Biochemist: The target is an AraC/XylS-type helix-turn-helix domain protein from Gammaproteobacteria, and the binder is a nanobody.

Target sequence: MRIAKPHQDELVQKVQKWLELHFHEQFSIEDLAQQFNVTLRTLIRHFNSALNLPPNRYLQAIRIEAAQKRLEETEHSIDVIMQAVGYQDPSSFRRLFRKKTGLTPLEYRRRFSRRL

Starting nanobody: DVQLVESGGGSVQAGGSLRLSCAASGRTSSLDTMAWFRQAPGKEREFVVAINLITGRTSYADSVKGRFTISVDNAKDTVYLQMNSLKPEDTAVYYCAATEYLNAREEAISYWGLGTQVTVSS

In silico complex, binder last:
């Protein structure tokens, strides 16, 4: 079982903190590794050791969570939400969202909307 | 296949505390969400709390916010529910739940424990 609670890996902690503020931006995992002065292989190794998952899977999860929150709390269109959390391709976003949540974004909104 | 076994239930007076445990075994690496649900006599089972096992983000039912805390021990494949400031309306059977999805709705839950009784006396 894996968890994103604090661990002892300082590189992963720094990357996680940066991603919390910047997940909505366009970058590759290679760009991320370069920004933190490590090879892609090193970044992946540290993520697997600390979190039992690669950095791209971590980024996907935080983007999907952000999309879930916006679907619950706003009336913004699916395309607006998709772009706001860092995705550009609607069909890829819908496929990933369904893969990760079991629901399409529209189905998710219909079931989980917290609109007052 | 995943098995979930709850423990730590019991009886306490109002204002008291209990800590529930849920030990997970089997293919636990496939799980993305773990949660606690509860069912009071004569009522439908209701959501209490969930944790995203990838990001560590938690969500709580409004009725328990500030009183209940979920946590995870990865080394033991165990999830905990710390319940403080307990009220008689918290009396229920508490169920551990898990799913492969980033979705804590009851319909998305793939695995259920057998439950542990919590009784809060006034």
């Amino acid at each position: 079982m894996r968890i994103a609670k604090p661990h002892q890996d300082e590189l992963v902690q720094k990357v996680q903190k940066w991603l919390e503020l910047h997940f909505h931006e366009q970058f590759s995992i290679e760009d991320l590794a370069q920004q933190f002065n490590v090879t892609l292989r090193t970044l992946i190794r540290h993520f697997n050791s600390a979190l039992n998952l690669p950095p791209n899977r971590y980024l996907q999860a935080i983007r999907i969570e952000a999309a879930q929150k916006r679907l619950e709390e706003t009336e913004h269109s699916i395309d607006v939400i998709m772009q706001a959390v860092g995705y550009q391709d609607p069909s890829s976003f819908r496929r990933l969202f369904r893969k990760k949540t079991g629901l399409t974004p529209l189905e998710y909104r219909r079931r989980f909307s917290r609109r007052l | 296949d995943v098995q979930l076994v709850e423990s730590g239930g019991g009886s306490v007076q109002a204002g008291g505390s209990l800590r529930l445990s849920c030990a997970a075994s089997g293919r636990t690496s496939s799980l993305d969400t773990m949660a606690w649900f509860r069912q009071a006599p004569g009522k439908e089972r209701e959501f209490v709390v969930a944790i995203n096992l990838i990001t560590g983000r938690t969500s709580y039912a409004d009725s328990v916010k500030g009183r209940f805390t979920i946590s995870v021990d990865n080394a033991k494949d165990t999830v905990y529910l710390q319940m403080n400031s307990l009220k008689p309306e918290d009396t229920a059977v508490y169920y551990c739940a898990a799913t492969e999805y980033l979705n804590a709705r009851e319909e998305a839950i793939s695995y259920w424990g057998l439950g542990t009784q919590v009784t809060v006396s006034s």

Where do they meet?

Structural biologist: At the target's N-terminal segment and a neighboring, mostly helical surface. The structures are predictions, and every outcome comes from comparing modelled interfaces, with nothing measured. Numbering runs sequentially along each chain, not by an antibody scheme.

CDR1 and nearby framework residues meet target M1, R2 and I3. CDR2 lies against the helix bearing target A61 and E65. CDR3 reaches from that helix across target K100, T101 and G102 to F112.

Biochemist: What do the nanobody mutations D32K and N103V do?

Structural biologist: Predicted binding is greatly reduced. Binder D32 forms a salt bridge with target R2, and N103 hydrogen-bonds to the backbone of target T101. The candidate has no reliable pose, but lysine could repel R2, and valine's side chain cannot hydrogen-bond.

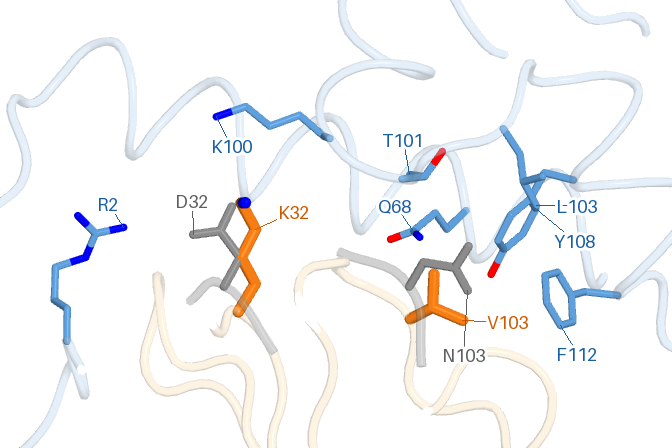
D32K and N103V near target R2 and T101, with old side chains gray, new ones orange and target residues blue. Only one of the repeated predictions is pictured each time, with dashes for its possible hydrogen bonds; only those that persist from model to model count as bonds in the text.

Biochemist: How about N52S with R105F?

Structural biologist: The pair is computed to be favorable. In CDR2, serine keeps asparagine's hydrogen bond to target E65. In CDR3, arginine rests against target F112, whereas phenylalanine also reaches L103 and R111. An uncharged ring plausibly suits this hydrophobic patch with its positive edge, though either mutation could contribute. Both carry forward into the best design so far.

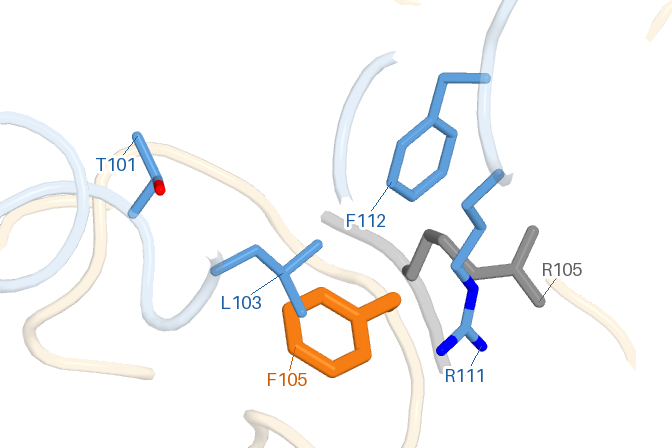
R105F with target L103, R111 and F112.

Biochemist: And adding R57H and L102R to that?

Structural biologist: Computed binding goes down sharply. Binder R57 lies against target E65, while L102 nestles among target A61, I64 and K100. No dependable pose emerges, but arginine at 102 would put a charge into largely nonpolar surroundings.

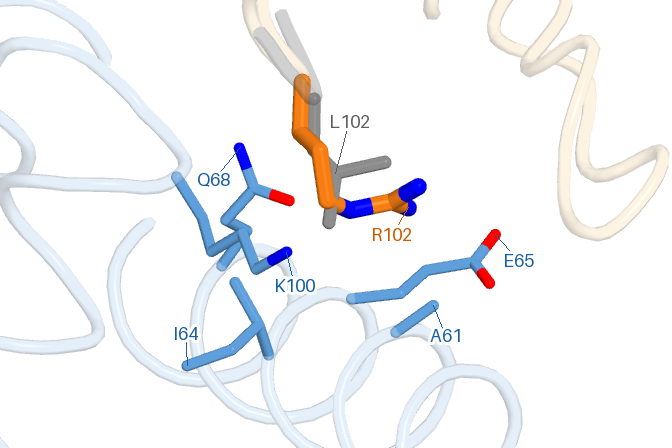
L102R among target A61, I64, E65 and K100.

Biochemist: What happens with S30P and G56L?

Structural biologist: They are strongly disfavored by the calculation. Binder S30 only grazes target R2, as G56 does target A4, so contacts don't explain why this candidate cannot be placed reliably. Adding proline or removing glycine may distort the loops.

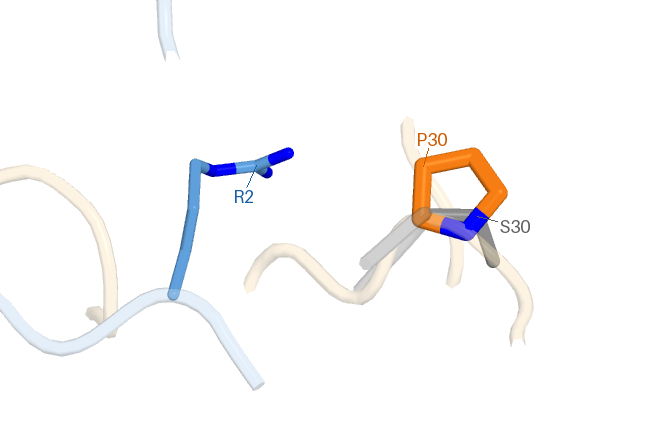
S30P beside target R2, overlaid on the earlier design's pose.

Biochemist: What about N103T and F105I?

Structural biologist: Predicted binding falls far below that of the best design so far. The mutations alter binder N103, which bonds to the backbone of target T101, and remove the ring lying on target L103, R111 and F112. Two beta-branched residues may fit CDR3 poorly, but the new pose is too uncertain to tell.

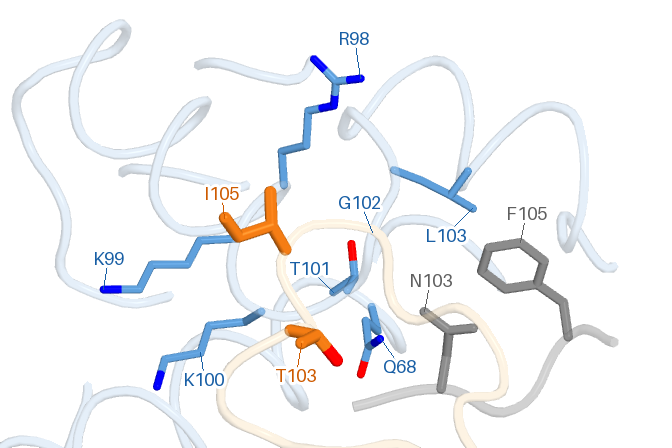
N103T and F105I on the earlier pose, near target T101, G102 and L103.

Biochemist: In CDR2, how do I54R and T55L fare?

Structural biologist: They are computed to be highly unfavorable. Binder I54 touches target L53, Y58 and A61, a hydrophobic surface that probably suits arginine poorly. In the best design so far, T55 hydrogen-bonds to target E65, which leucine's side chain cannot do. The new contacts are unresolved.

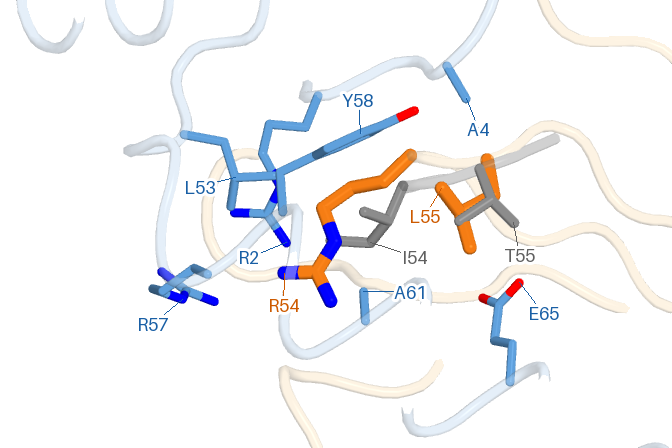
I54R and T55L superimposed on the earlier pose, with target L53, Y58, A61 and E65.

Biochemist: Suppose N103T comes with F105R.

Structural biologist: Computed binding goes down. Threonine still touches target T101 but lacks asparagine's hydrogen bond. Arginine keeps contact with target L103 and F112 and bonds to the backbone of G102, yet sits close to the positive R111. Repulsion and the missing bond at 103 may both contribute.

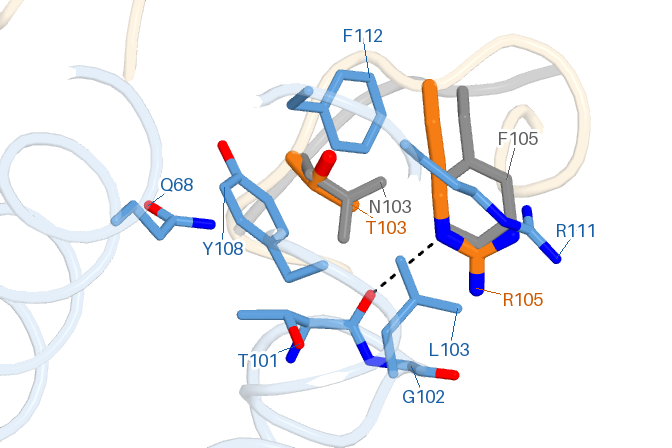
N103T and F105R with target T101, G102, R111 and F112.

Biochemist: What comes of L53M and T55N?

Structural biologist: The calculation heavily disfavors them. Binder L53 fits against target M1 and I3, with a backbone hydrogen bond to A4, and T55 bonds to target E65. The replacements are chemically similar, yet give no trustworthy pose, suggesting that shape matters at one or both positions.

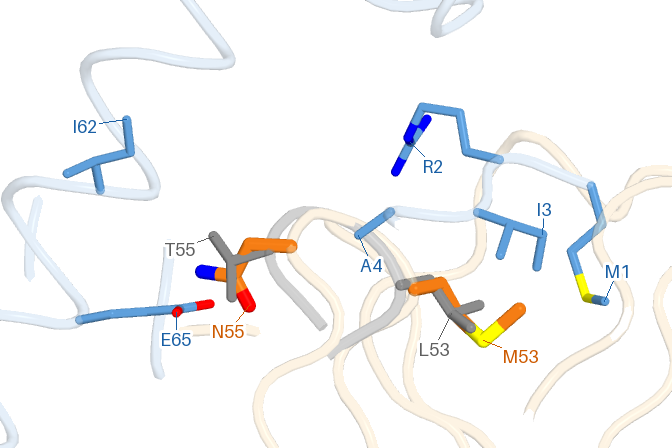
L53M and T55N laid onto the earlier pose, near target M1, I3 and E65.

Biochemist: And I54P with L102W?

Structural biologist: Predicted binding is much reduced. Both original residues cover target A61, and the backbone of binder L102 bonds to target Q68 and K100. Proline could bend CDR2 and tryptophan could crowd the helix, though there is no firm pose to confirm either.

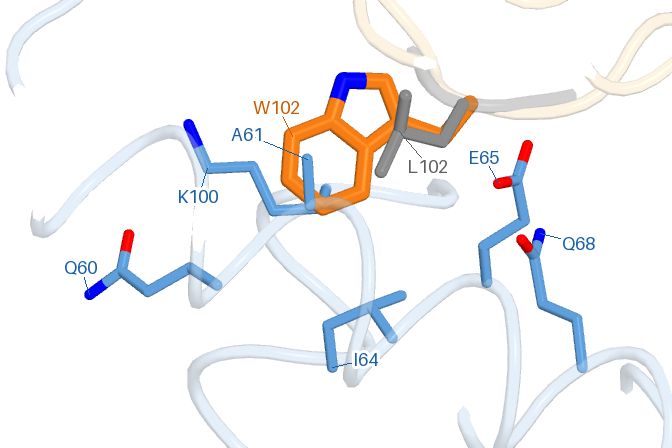
L102W with target A61, I64, Q68 and K100.

Biochemist: How does the candidate with L53W and E107N do?

Structural biologist: Computed binding drops steeply. Tryptophan loses leucine's packing on target M1 and I3 and only brushes A4. Binder T28, M34 and V72 also lose contacts with that segment, as though the larger ring displaces it. Meanwhile, binder E107's salt bridge to target R111 gives way to a glancing contact.

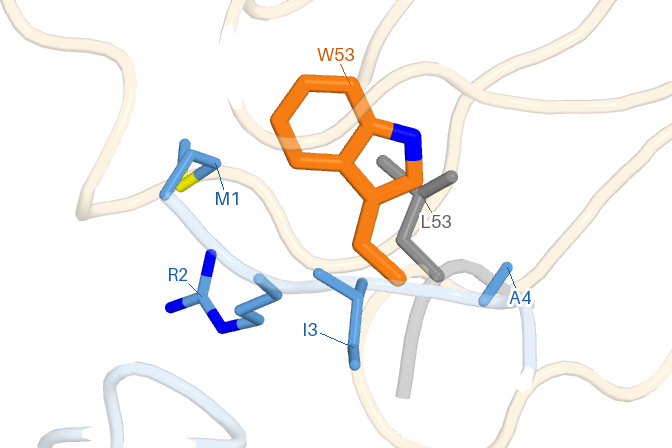
L53W beside target M1, R2, I3 and A4.

Biochemist: What about T99S and F105A?

Structural biologist: Predicted binding is essentially unchanged, so neither is kept. Binder position 99 has no stable target contact either way. Alanine retains target F112 but gives up L103 and R111, and binder T28 and V72 lose N-terminal contacts. The ring seems dispensable, unless the serine offsets its loss.

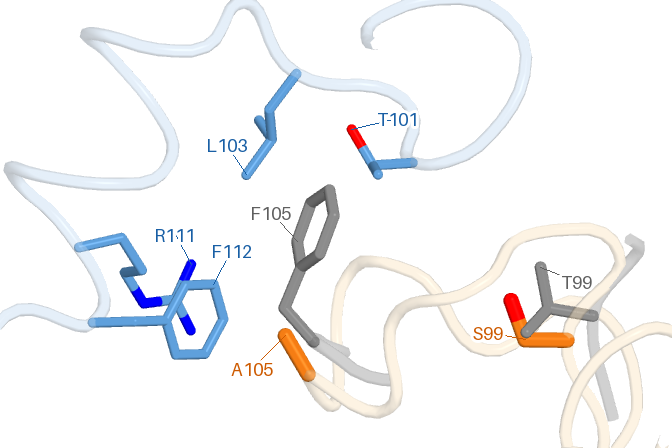
F105A and T99S, shown with target L103, R111 and F112.

Biochemist: In CDR1, what do S29G and D32E do?

Structural biologist: They are computed to be about neutral, and the best design so far stands. Target R2 loses its hydrogen bond to the backbone of binder S29 and its salt bridge to D32. The longer glutamate pairs with target R57 and K100 instead, which may compensate.

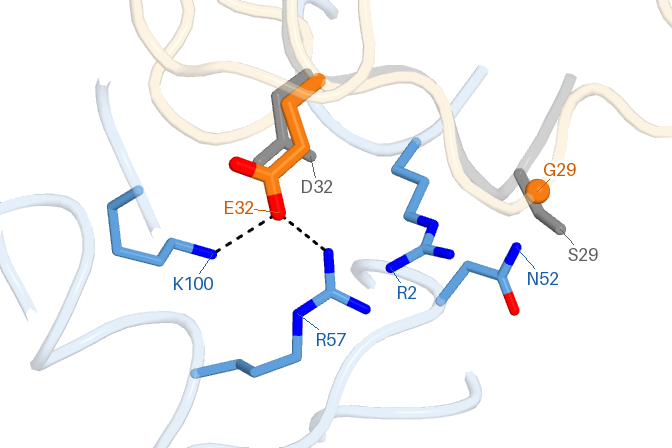
S29G and D32E with target R2, R57 and K100.

Biochemist: And S29T with L102I?

Structural biologist: That pair is strongly disfavored by the calculation. Both original residues make backbone hydrogen bonds, S29 to target R2 and L102 to target Q68 and K100. Branching next to the backbone might disturb these or leucine's fit on the helix, but the candidate's placement is uncertain.

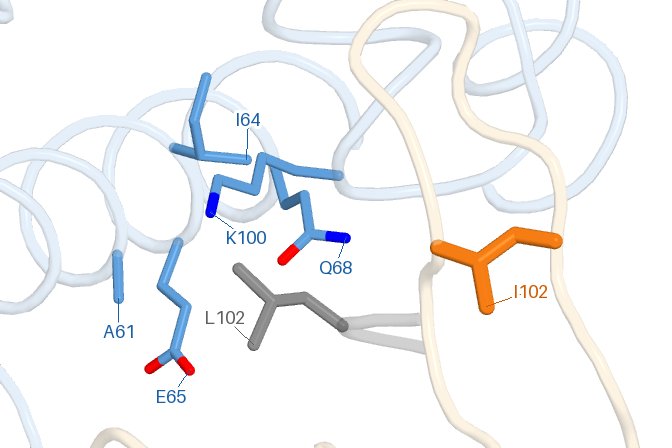
L102I on the earlier pose, among target A61, I64, Q68 and K100.

Biochemist: What is the effect of S52N and T55H?

Structural biologist: Computed binding goes down a long way. Binder S52 and T55 both hydrogen-bond to target E65, and no convincing pose remains without them. Asparagine at 52 makes that bond in the starting design, so the bulky histidine is the likelier cause, though it isn't tested alone.

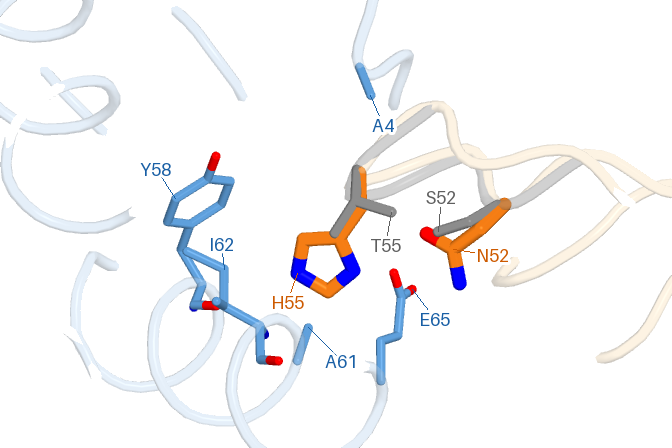
S52N and T55H overlaid on the earlier pose, near target A61, I62 and E65.

Biochemist: How about T55K and Y101L?

Structural biologist: They are computed to be very unfavorable. Lysine might seem a match for target E65, but it replaces a compact residue already bonded there. Leucine removes the aromatic ring lying over target T101 and G102. The complex is poorly defined, and either change could be responsible.

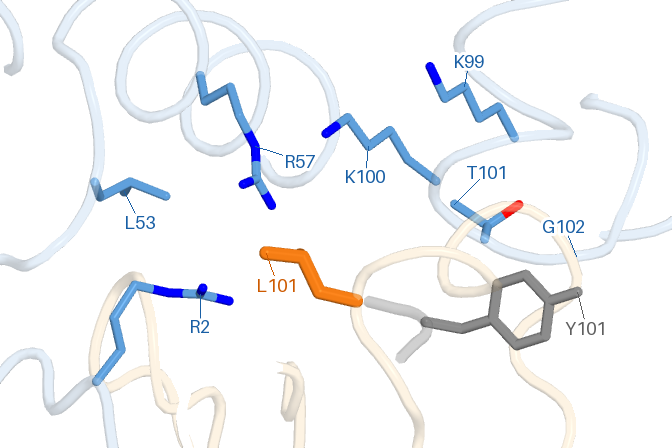
Y101L placed on the earlier pose, beside target K100, T101 and G102.

Biochemist: What if Y101W accompanies F105I?

Structural biologist: Predicted binding is severely reduced. Binder Y101 covers target T101 and G102, and F105 the adjoining patch at target L103. Neither candidate containing F105I has a reliable pose, which casts suspicion on isoleucine, although tryptophan may also be too large.

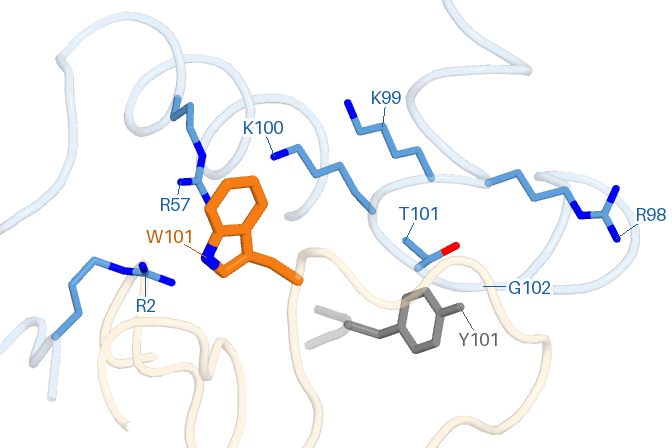
Y101W superimposed on the earlier pose, with target K100, T101 and G102.

Biochemist: And D32S with T55D?

Structural biologist: The calculation disfavors them by a wide margin. Serine cannot replace binder D32's salt bridge to target R2, and aspartate at 55 would face target E65 with a like charge instead of a hydroxyl. That is chemical inference, since the new pose is unsettled.

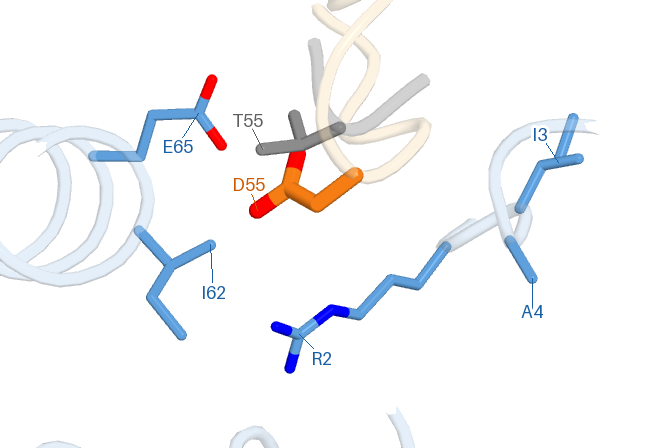
T55D near target I62 and E65.

Biochemist: What do T99S and A108S do?

Structural biologist: Predicted binding is improved, and both are kept. Neither position contacts the target consistently, before or after. Elsewhere, binder F105 gains contact with target Y108, while L102 loses target I64. The serines may subtly reshape CDR3, but the contacts don't establish why, or which matters.

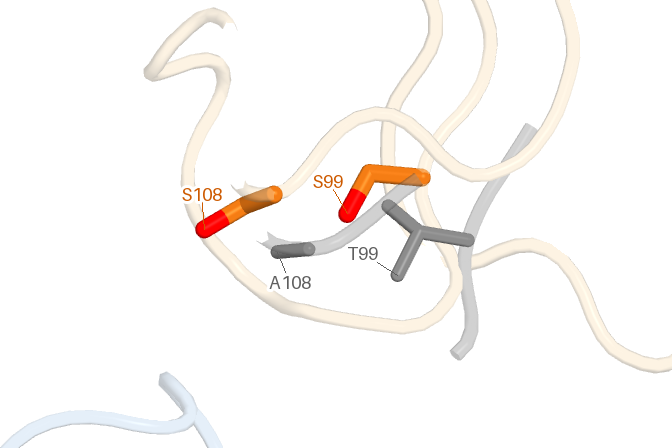
T99S and A108S, with no target residue close enough to be drawn.

Biochemist: Which design comes out best overall?

Structural biologist: The one carrying N52S, T99S, R105F and A108S. Its predicted binding is far better than the starting design's, and its interface is modelled with confidence.

Final nanobody: DVQLVESGGGSVQAGGSLRLSCAASGRTSSLDTMAWFRQAPGKEREFVVAISLITGRTSYADSVKGRFTISVDNAKDTVYLQMNSLKPEDTAVYYCAASEYLNAFEESISYWGLGTQVTVSS

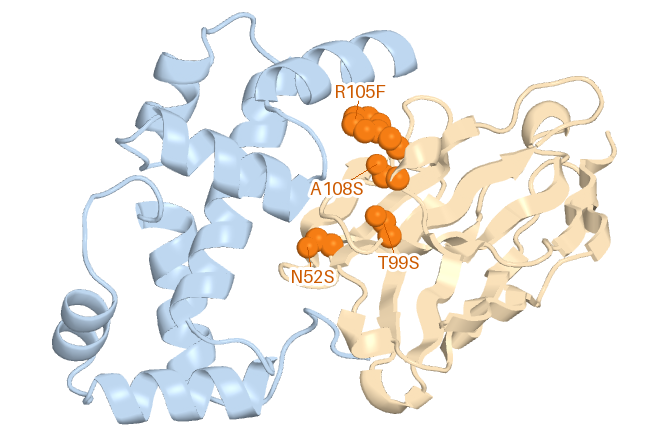
The final complex, with the target pale blue, the binder pale orange and side chains that differ from the start as orange spheres.

Biochemist: So what does this target want from a binder?

Structural biologist: The predictions favor closely fitting hydrophobic residues flanked by small polar ones, though paired mutations leave individual preferences tentative. Binder L53, helped by framework V72, N74 and D77, holds the target's N-terminus. I54 and L102 cover target A61, while S52 and T55 offer hydroxyls to target E65.

In CDR3, the favored design has tyrosine at 101 over target K100 to G102, asparagine at 103 bonding to the backbone of target T101, and phenylalanine at 105 on the patch around target F112, although alanine there is tolerated alongside T99S. Serines at 99 and 108 are favored together, and acidic residues at 32 and 107 appear to suit the basic target residues nearby.

The predictions argue against candidates with bulk or charge at binder 55, replacements for L53, I54, Y101 or L102, isoleucine at 105, or proline at 30 or 54.